Nanobody design against a Chloroflexota DNA-binding protein

The binder covers a surface of helices and adjoining loops on a DNA-binding protein from Chloroflexota, where leucine and tyrosine side chains lie among charged residues.

Target sequence: MEGSNLIPLSEAAKYLGISRQRLHQLIANKQIQAIRLGRYHYIEKAELERYLQLPVGRPYAPRTTDNNSLDN

Starting nanobody: EVQLQESGGGLVQAGGSLRLSCAASGSIDRNNPMGWYRQAPGKQREVVAVITSGGSTLYVDSVKGRFTISRDNAKNTVYLQMNSLKPEDTAVYYCNVILDGRRISKEWGKGTLVTVSS

The two are predicted to dock like this:
């Protein structure tokens, strides 16, 4: 009977520093796992913590904007 | 670019307290969340706490109720008040600014070592 720490998408987006639209994209691309509980979607706190621990896809570097490196 | 400098670590007895600071310099968007991470010897870095620009906070369960994250947007500085410290909290602590799944800086800061003895 342990309750999971479920975070609504709107709150998760705030902690990730992204729009809700961007978060939906990440979920659709399988980069973040969401779960459905009833009619609403949530991200488990552990999943959010996992994502926040990952290095961003590739380091941001303005000099690579010409696609010399395929950053995530 | 953003530079990150952590400070405030040290050696403390279990049950004690420390306050960490992290100054961010460079081009900082005050709308970005800021966070604390830690890396214990032989382990991967883990998130500890995140604070949004609006002041909402998220903590990992192991520190909830003991640690408090705060920020001073005028100084681009994030803090971590650590109370009731345990030996399990021993780690190098790092801060970062969170942006669209990518870090703003190519490098983490040097971190600040916290050692909690029993």
């Amino acid at each position: 009977m342990e309750g999971s720490n479920l975070i609504p998408l709107s709150e998760a987006a705030k902690y990730l520093g992204i729009s809700r639209q961007r978060l939906h994209q990440l979920i659709a691309n399988k980069q973040i796992q969401a779960i459905r509980l009833g009619r609403y979607h949530y991200i488990e706190k552990a999943e959010l913590e996992r994502y926040l621990q990952l290095p961003v896809g590739r380091p941001y570097a303005p000099r690579t904007t010409d696609n010399n490196s395929l950053d995530n | 670019e953003v530079q990150l400098q952590e400070s405030g670590g040290g050696l403390v007895q279990a049950g004690g307290s420390l306050r960490l600071s992290c100054a961010a310099s460079g081009s900082i968007d005050r709308n970005n969340p800021m966070g604390w991470y830690r890396q214990a010897p032989g382990k991967q870095r883990e998130v500890v706490a995140v604070i949004t620009s609006g002041g909402s906070t998220l903590y990992v369960d192991s520190v909830k109720g003991r640690f408090t994250i705060s920020r001073d947007n005028a100084k681009n500085t994030v803090y971590l008040q650590m109370n009731s410290l345990k030996p399990e909290d021993t780690a190098v602590y790092y801060c970062n600014v969170i942006l669209d799944g990518r870090r703003i800086s190519k490098e983490w800061g040097k971190g600040t070592l916290v050692t909690v003895s029993s």

Numbering is sequential along each chain rather than by an antibody scheme. Of the binder's recognition loops, CDR1 starts against target Gly17, CDR2 against target Lys14, Tyr15 and Lys45, and CDR3 against target Leu16, Arg22, Leu52 and Val56. The framework also makes contact. All structures and binding outcomes here are computed predictions, not laboratory measurements.

1. Lysine goes in place of Gly101, a CDR3 residue that grazes target Tyr51. Under this replacement, predicted binding is worse, and the starting design remains the current lead. The variant has no reliable modelled pose, so contacts cannot explain the loss.

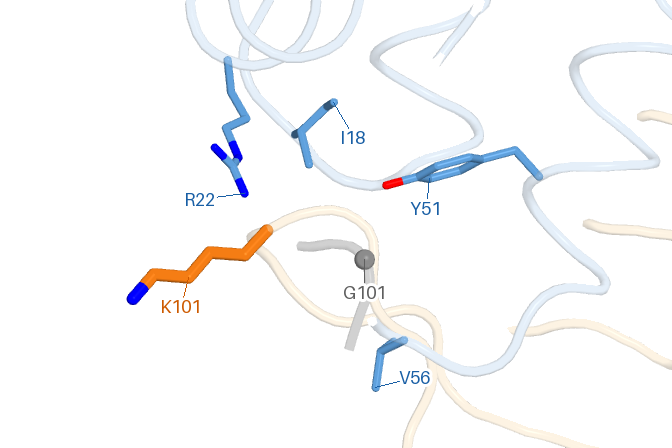
Lysine (orange) in place of Gly101 (gray), laid onto the earlier pose, with target Ile18, Arg22, Tyr51 and Val56 in blue. Each close-up shows one of several predicted models, with close polar atoms joined by dashes; the discussion ignores those that don't recur across predictions.

2. Histidine goes in place of Lys106, a CDR3 residue with no lasting target contact. This variant is predicted to bind more strongly than the current lead, and His106 is carried forward. The histidine makes no lasting contact either, but binder Val47 gains a backbone hydrogen bond to target Gln53, while binder Arg102 leaves target Val56. The benefit may be indirect.

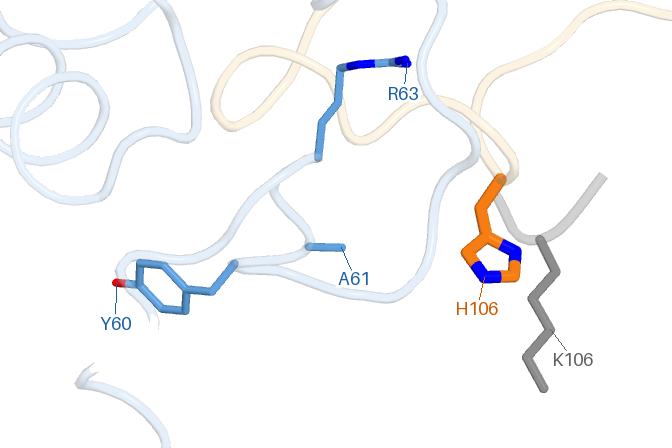
Histidine in place of Lys106, with target Tyr60, Ala61 and Arg63.

3. Alanine goes in place of Thr57 in CDR2, whose backbone hydrogen-bonds to target Tyr15, and lysine in place of Gly101, beside target Tyr51. The pair tightens the predicted hold, and both are kept. Ala57 preserves the backbone bond. Lys101 lies against target Tyr51, Leu54 and Val56 and hydrogen-bonds to the target backbone at Leu52, Leu54 and Gly57, replacing a backbone bond from glycine to target Leu16. Its long, amine-tipped chain seems suited to this mix of nonpolar surface and carbonyls. Since lysine alone hurts the starting design, its value probably depends on Ala57, His106 or both.

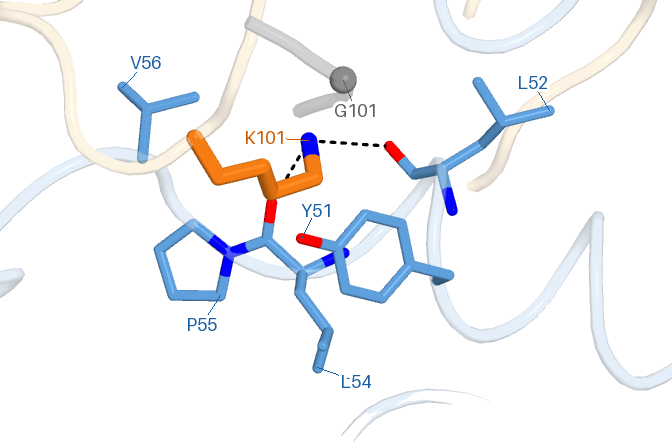
Lysine in place of Gly101, with the old binder laid onto the new pose, beside target Tyr51, Leu52, Leu54 and Val56.

4. Valine goes in place of Ile98, which rests on target Leu16 and Leu52 from CDR3, and phenylalanine in place of Lys101, which bonds to the target backbone. With these, predicted binding comes out far weaker than for the current lead. No dependable pose emerges. Reduced nonpolar contact or loss of the amine could be responsible.

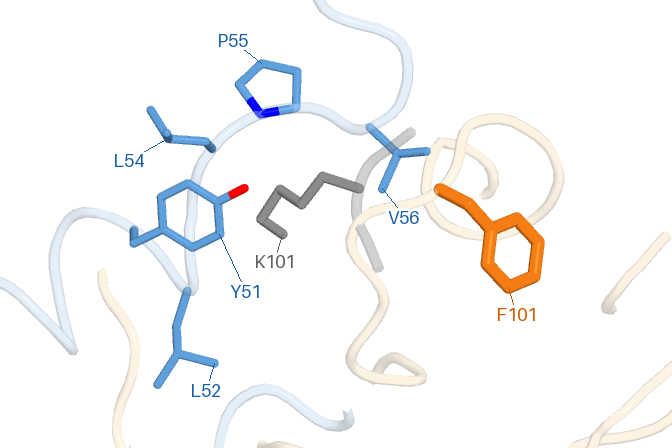
Phenylalanine in place of Lys101, with target Tyr51, Leu52, Leu54 and Val56.

5. Valine goes in place of Pro33 in CDR1, which sits against target Gly17, and phenylalanine in place of Tyr59 in CDR2, whose backbone bonds to target Lys45. Under these replacements, predicted binding is far worse. The binder cannot be placed with confidence. Proline's rigidity or tyrosine's hydroxyl may support loop shape, but their effects are not separated.

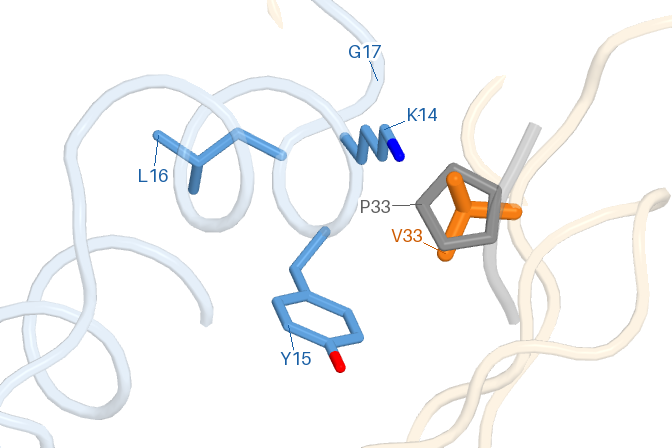
Valine in place of Pro33, with target Lys14, Tyr15, Leu16 and Gly17.

6. Alanine goes in place of Ser27, a CDR1 residue without steady contact, and glutamate in place of Asp100 in CDR3, which touches target Ile18 and forms a salt bridge with target Arg22. This variant's modelled binding is weaker than that of the current lead. Glu100 keeps the bridge, but the pose shifts, and binder Ile98 loses target Leu16 as other contacts rearrange. The longer acid may displace the binder, though Ala27 could contribute.

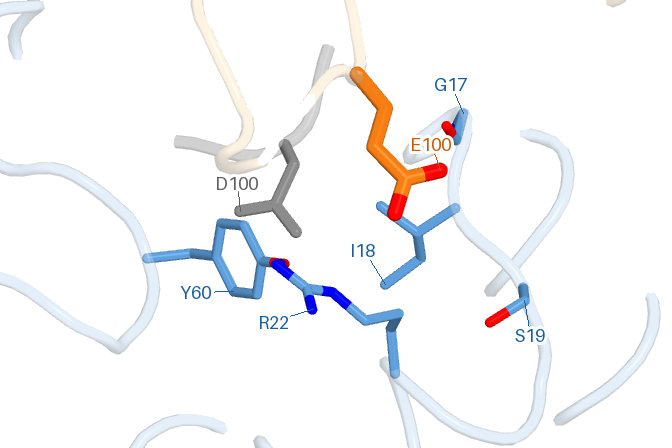
Glutamate in place of Asp100, with the old binder laid onto the new pose, beside target Ile18, Ser19 and Arg22.

7. Valine goes in place of Lys101, which lies along target Tyr51, Leu54 and Val56. The replacement leaves the predicted hold looser. Val101 finds no stable contact, the pose shifts, and binder Val47 loses target Leu52. A short, branched side chain apparently cannot stand in for lysine's reach and hydrogen bonding.

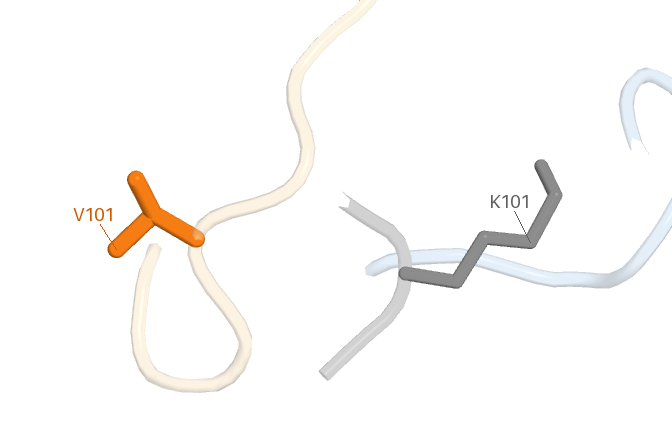
Valine in place of Lys101, with the old binder laid onto the new pose and no target residue near enough to draw.

8. Asparagine goes in place of Thr52, a CDR2 residue nestled against target Lys14 and Tyr15. With it, computed binding comes out weaker than for the current lead. Asn52 only brushes those residues, and binder Lys101 loses its packing against target Leu54 and Val56 and its bond to target Gly57. Threonine's methyl-bearing branch probably fits better and helps seat the wider interface.

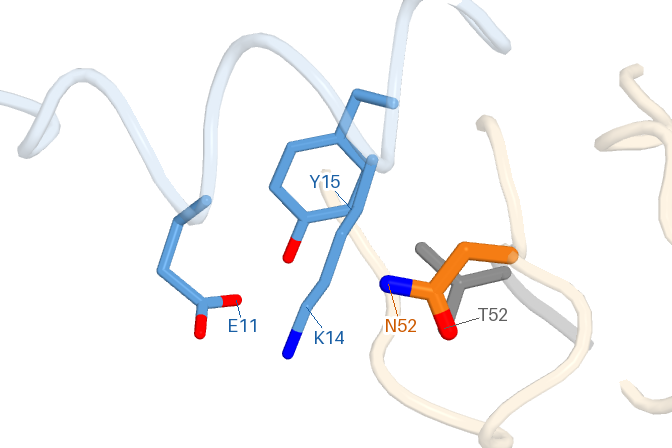
Asparagine in place of Thr52, with target Glu11, Lys14 and Tyr15.

9. Histidine goes in place of Leu58 in CDR2, which leans on target Tyr15 and Lys45, and methionine in place of Arg103 in CDR3, which skims target Val56, Gly57 and Ser69. Under this pair, predicted binding is far worse. There is no trustworthy pose. A polar ring at leucine's nonpolar contact is a plausible cause, but the lost arginine may also matter.

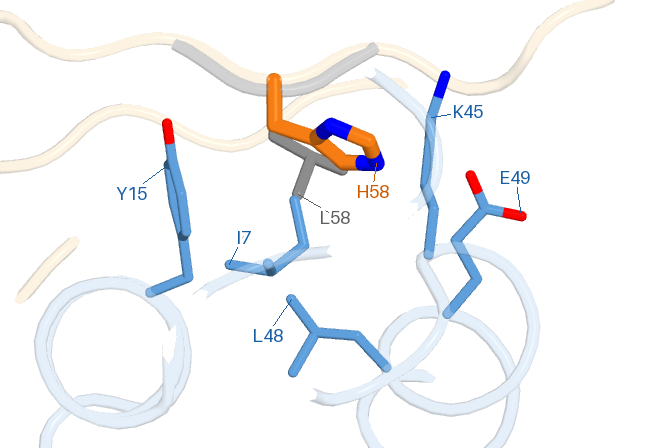
Histidine in place of Leu58, laid onto the earlier pose, with target Tyr15, Lys45, Leu48 and Glu49.

10. Leucine goes in place of Ala57, which meets target Tyr15 through a backbone hydrogen bond. This variant is expected to bind far more weakly than the current lead. Its pose is unresolved. Threonine and alanine both allow the bond, so leucine may be too bulky or may alter the loop's shape.

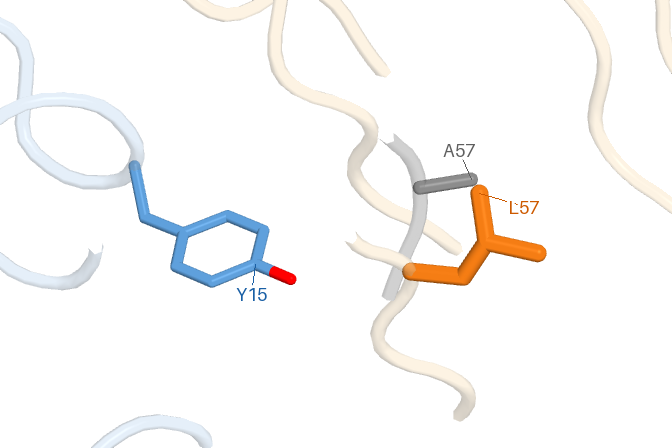
Leucine in place of Ala57, with target Tyr15.

11. Aspartate goes in place of Ser27 and alanine in place of Ile28, both CDR1 positions without sustained target contact. The replacements loosen the modelled hold. Neither new residue engages the target, yet the pose shifts, and binder Val47, Val50 and Ile98 all lose target Leu52, despite gains elsewhere. An indirect effect through CDR1 shape is possible.

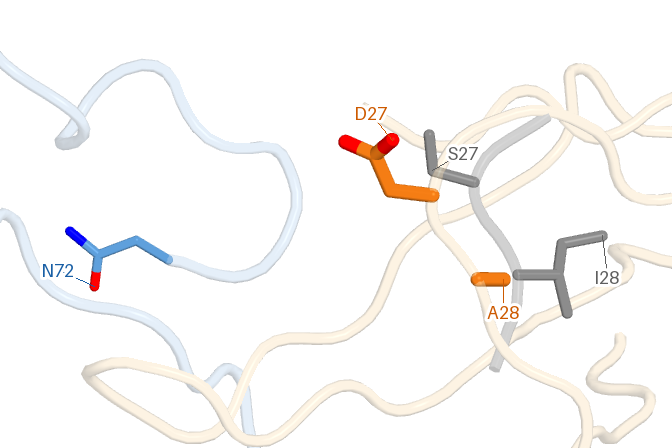
Aspartate in place of Ser27 and alanine in place of Ile28, with target Asn72.

12. Alanine goes in place of Val50 in CDR2, which contacts target Tyr15 and Leu52, and tyrosine in place of Ile98, which contacts target Leu16 and Leu52. With both, predicted binding comes out far weaker than for the current lead. No convincing pose is found. Alanine may leave a gap in this nonpolar patch, or tyrosine may crowd it.

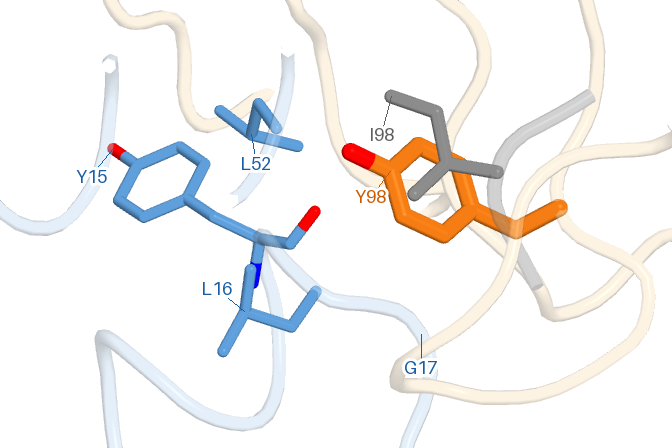
Tyrosine in place of Ile98, laid onto the earlier pose, with target Tyr15, Leu16 and Leu52.

13. In CDR3, tyrosine goes in place of Leu99, which grazes target Leu16 and Gly17, and aspartate in place of Ser105, which touches target Val56. Under these replacements, predicted binding is better, and both enter the current lead. Tyr99 remains peripheral and Asp105 has no steady contact. Binder Pro33 gains target Tyr15 and binder His106 gains target Val56, while binder Ser56 and Asp100 lose some packing. The benefit may come from loop positioning and cannot be assigned to either replacement alone.

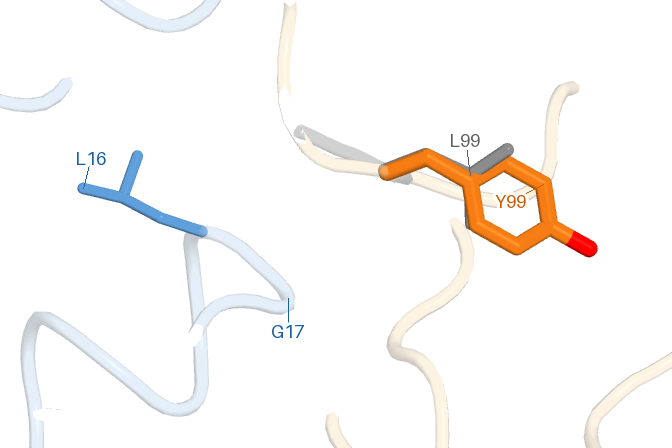
Tyrosine in place of Leu99, with target Leu16 and Gly17.

14. Isoleucine goes in place of Asp100, the salt-bridge partner of target Arg22, and methionine in place of Ile104 in CDR3, which brushes target Gly57 and Arg58. This variant's predicted binding is far weaker than that of the current lead. In a shifted pose, Ile100 meets target Tyr51 and Met104 meets target Val56, while binder Lys101 loses target Tyr51. The new nonpolar contacts apparently cannot offset that loss and the missing bridge.

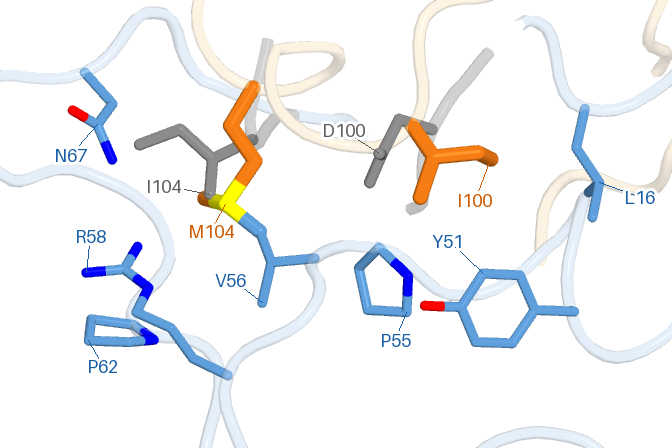
Isoleucine in place of Asp100 and methionine in place of Ile104, with target Leu16, Tyr51, Val56 and Arg58.

15. Valine goes in place of Ile98, which spans target Leu16 and Leu52, and leucine in place of Arg102 in CDR3, which lies against target Arg22 despite their like charges. The pair leaves the predicted hold far looser. Val98 no longer reaches target Leu52, Leu102 scarcely meets the target, and binder Pro33 and Val50 lose target Tyr15. Lost packing seems to outweigh any relief of repulsion, although neither replacement is tested alone.

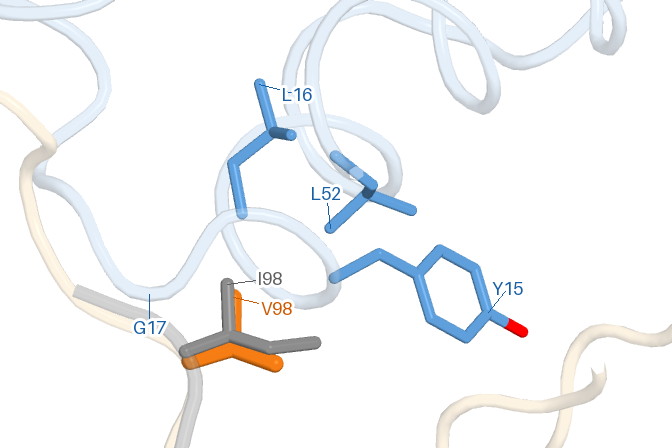
Valine in place of Ile98, with target Tyr15, Leu16 and Leu52.

16. Phenylalanine goes in place of Asp100, which touches target Ile18 and pairs with target Arg22. With it, computed binding comes out far weaker than for the current lead. Phe100 makes no lasting contact, and binder Lys101 again loses target Tyr51. This single replacement suggests that aspartate both supplies a useful charge and helps position its neighbor.

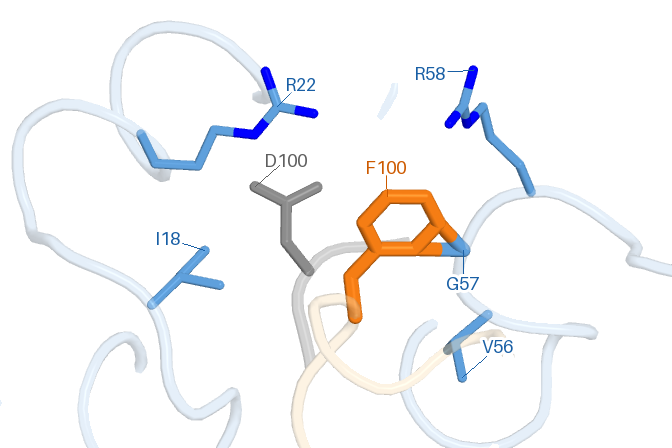
Phenylalanine in place of Asp100, with target Ile18, Arg22 and Val56.

The best design is variant 13, which carries Ala57, Tyr99, Lys101, Asp105 and His106. It is predicted to bind far better than the starting nanobody, with moderate confidence in the modelled interface.

Final sequence: EVQLQESGGGLVQAGGSLRLSCAASGSIDRNNPMGWYRQAPGKQREVVAVITSGGSALYVDSVKGRFTISRDNAKNTVYLQMNSLKPEDTAVYYCNVIYDKRRIDHEWGKGTLVTVSS

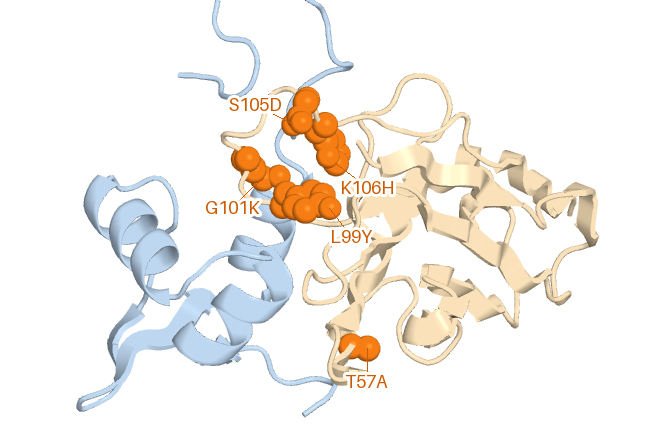
The final complex, with the target pale blue, the binder pale orange and side chains that differ from the start as orange spheres.

The predictions favor compact, largely nonpolar side chains over target Tyr15, Leu16 and Leu52, supplied by binder Pro33, Val47, Val50, Thr52, Leu58 and Ile98. Around them, the binder backbone at Ala57 and Tyr59 bonds to target Tyr15 and Lys45, and binder Asp61 pairs with that lysine. In CDR3, they favor a short acid at position 100 for target Arg22 and, alongside Ala57 and His106, a lysine at 101 to reach the backbone of target Tyr51, Leu52 and Leu54.

On the binder, the predictions argue against hydrophobic residues at 100 or 101, leucine at 57 and asparagine at 52. Resizing Ile98 or altering CDR1 also looks unfavorable, although that evidence comes only from paired replacements. Positions with little target contact deserve care too, since changes there accompany both gains and losses in predicted binding.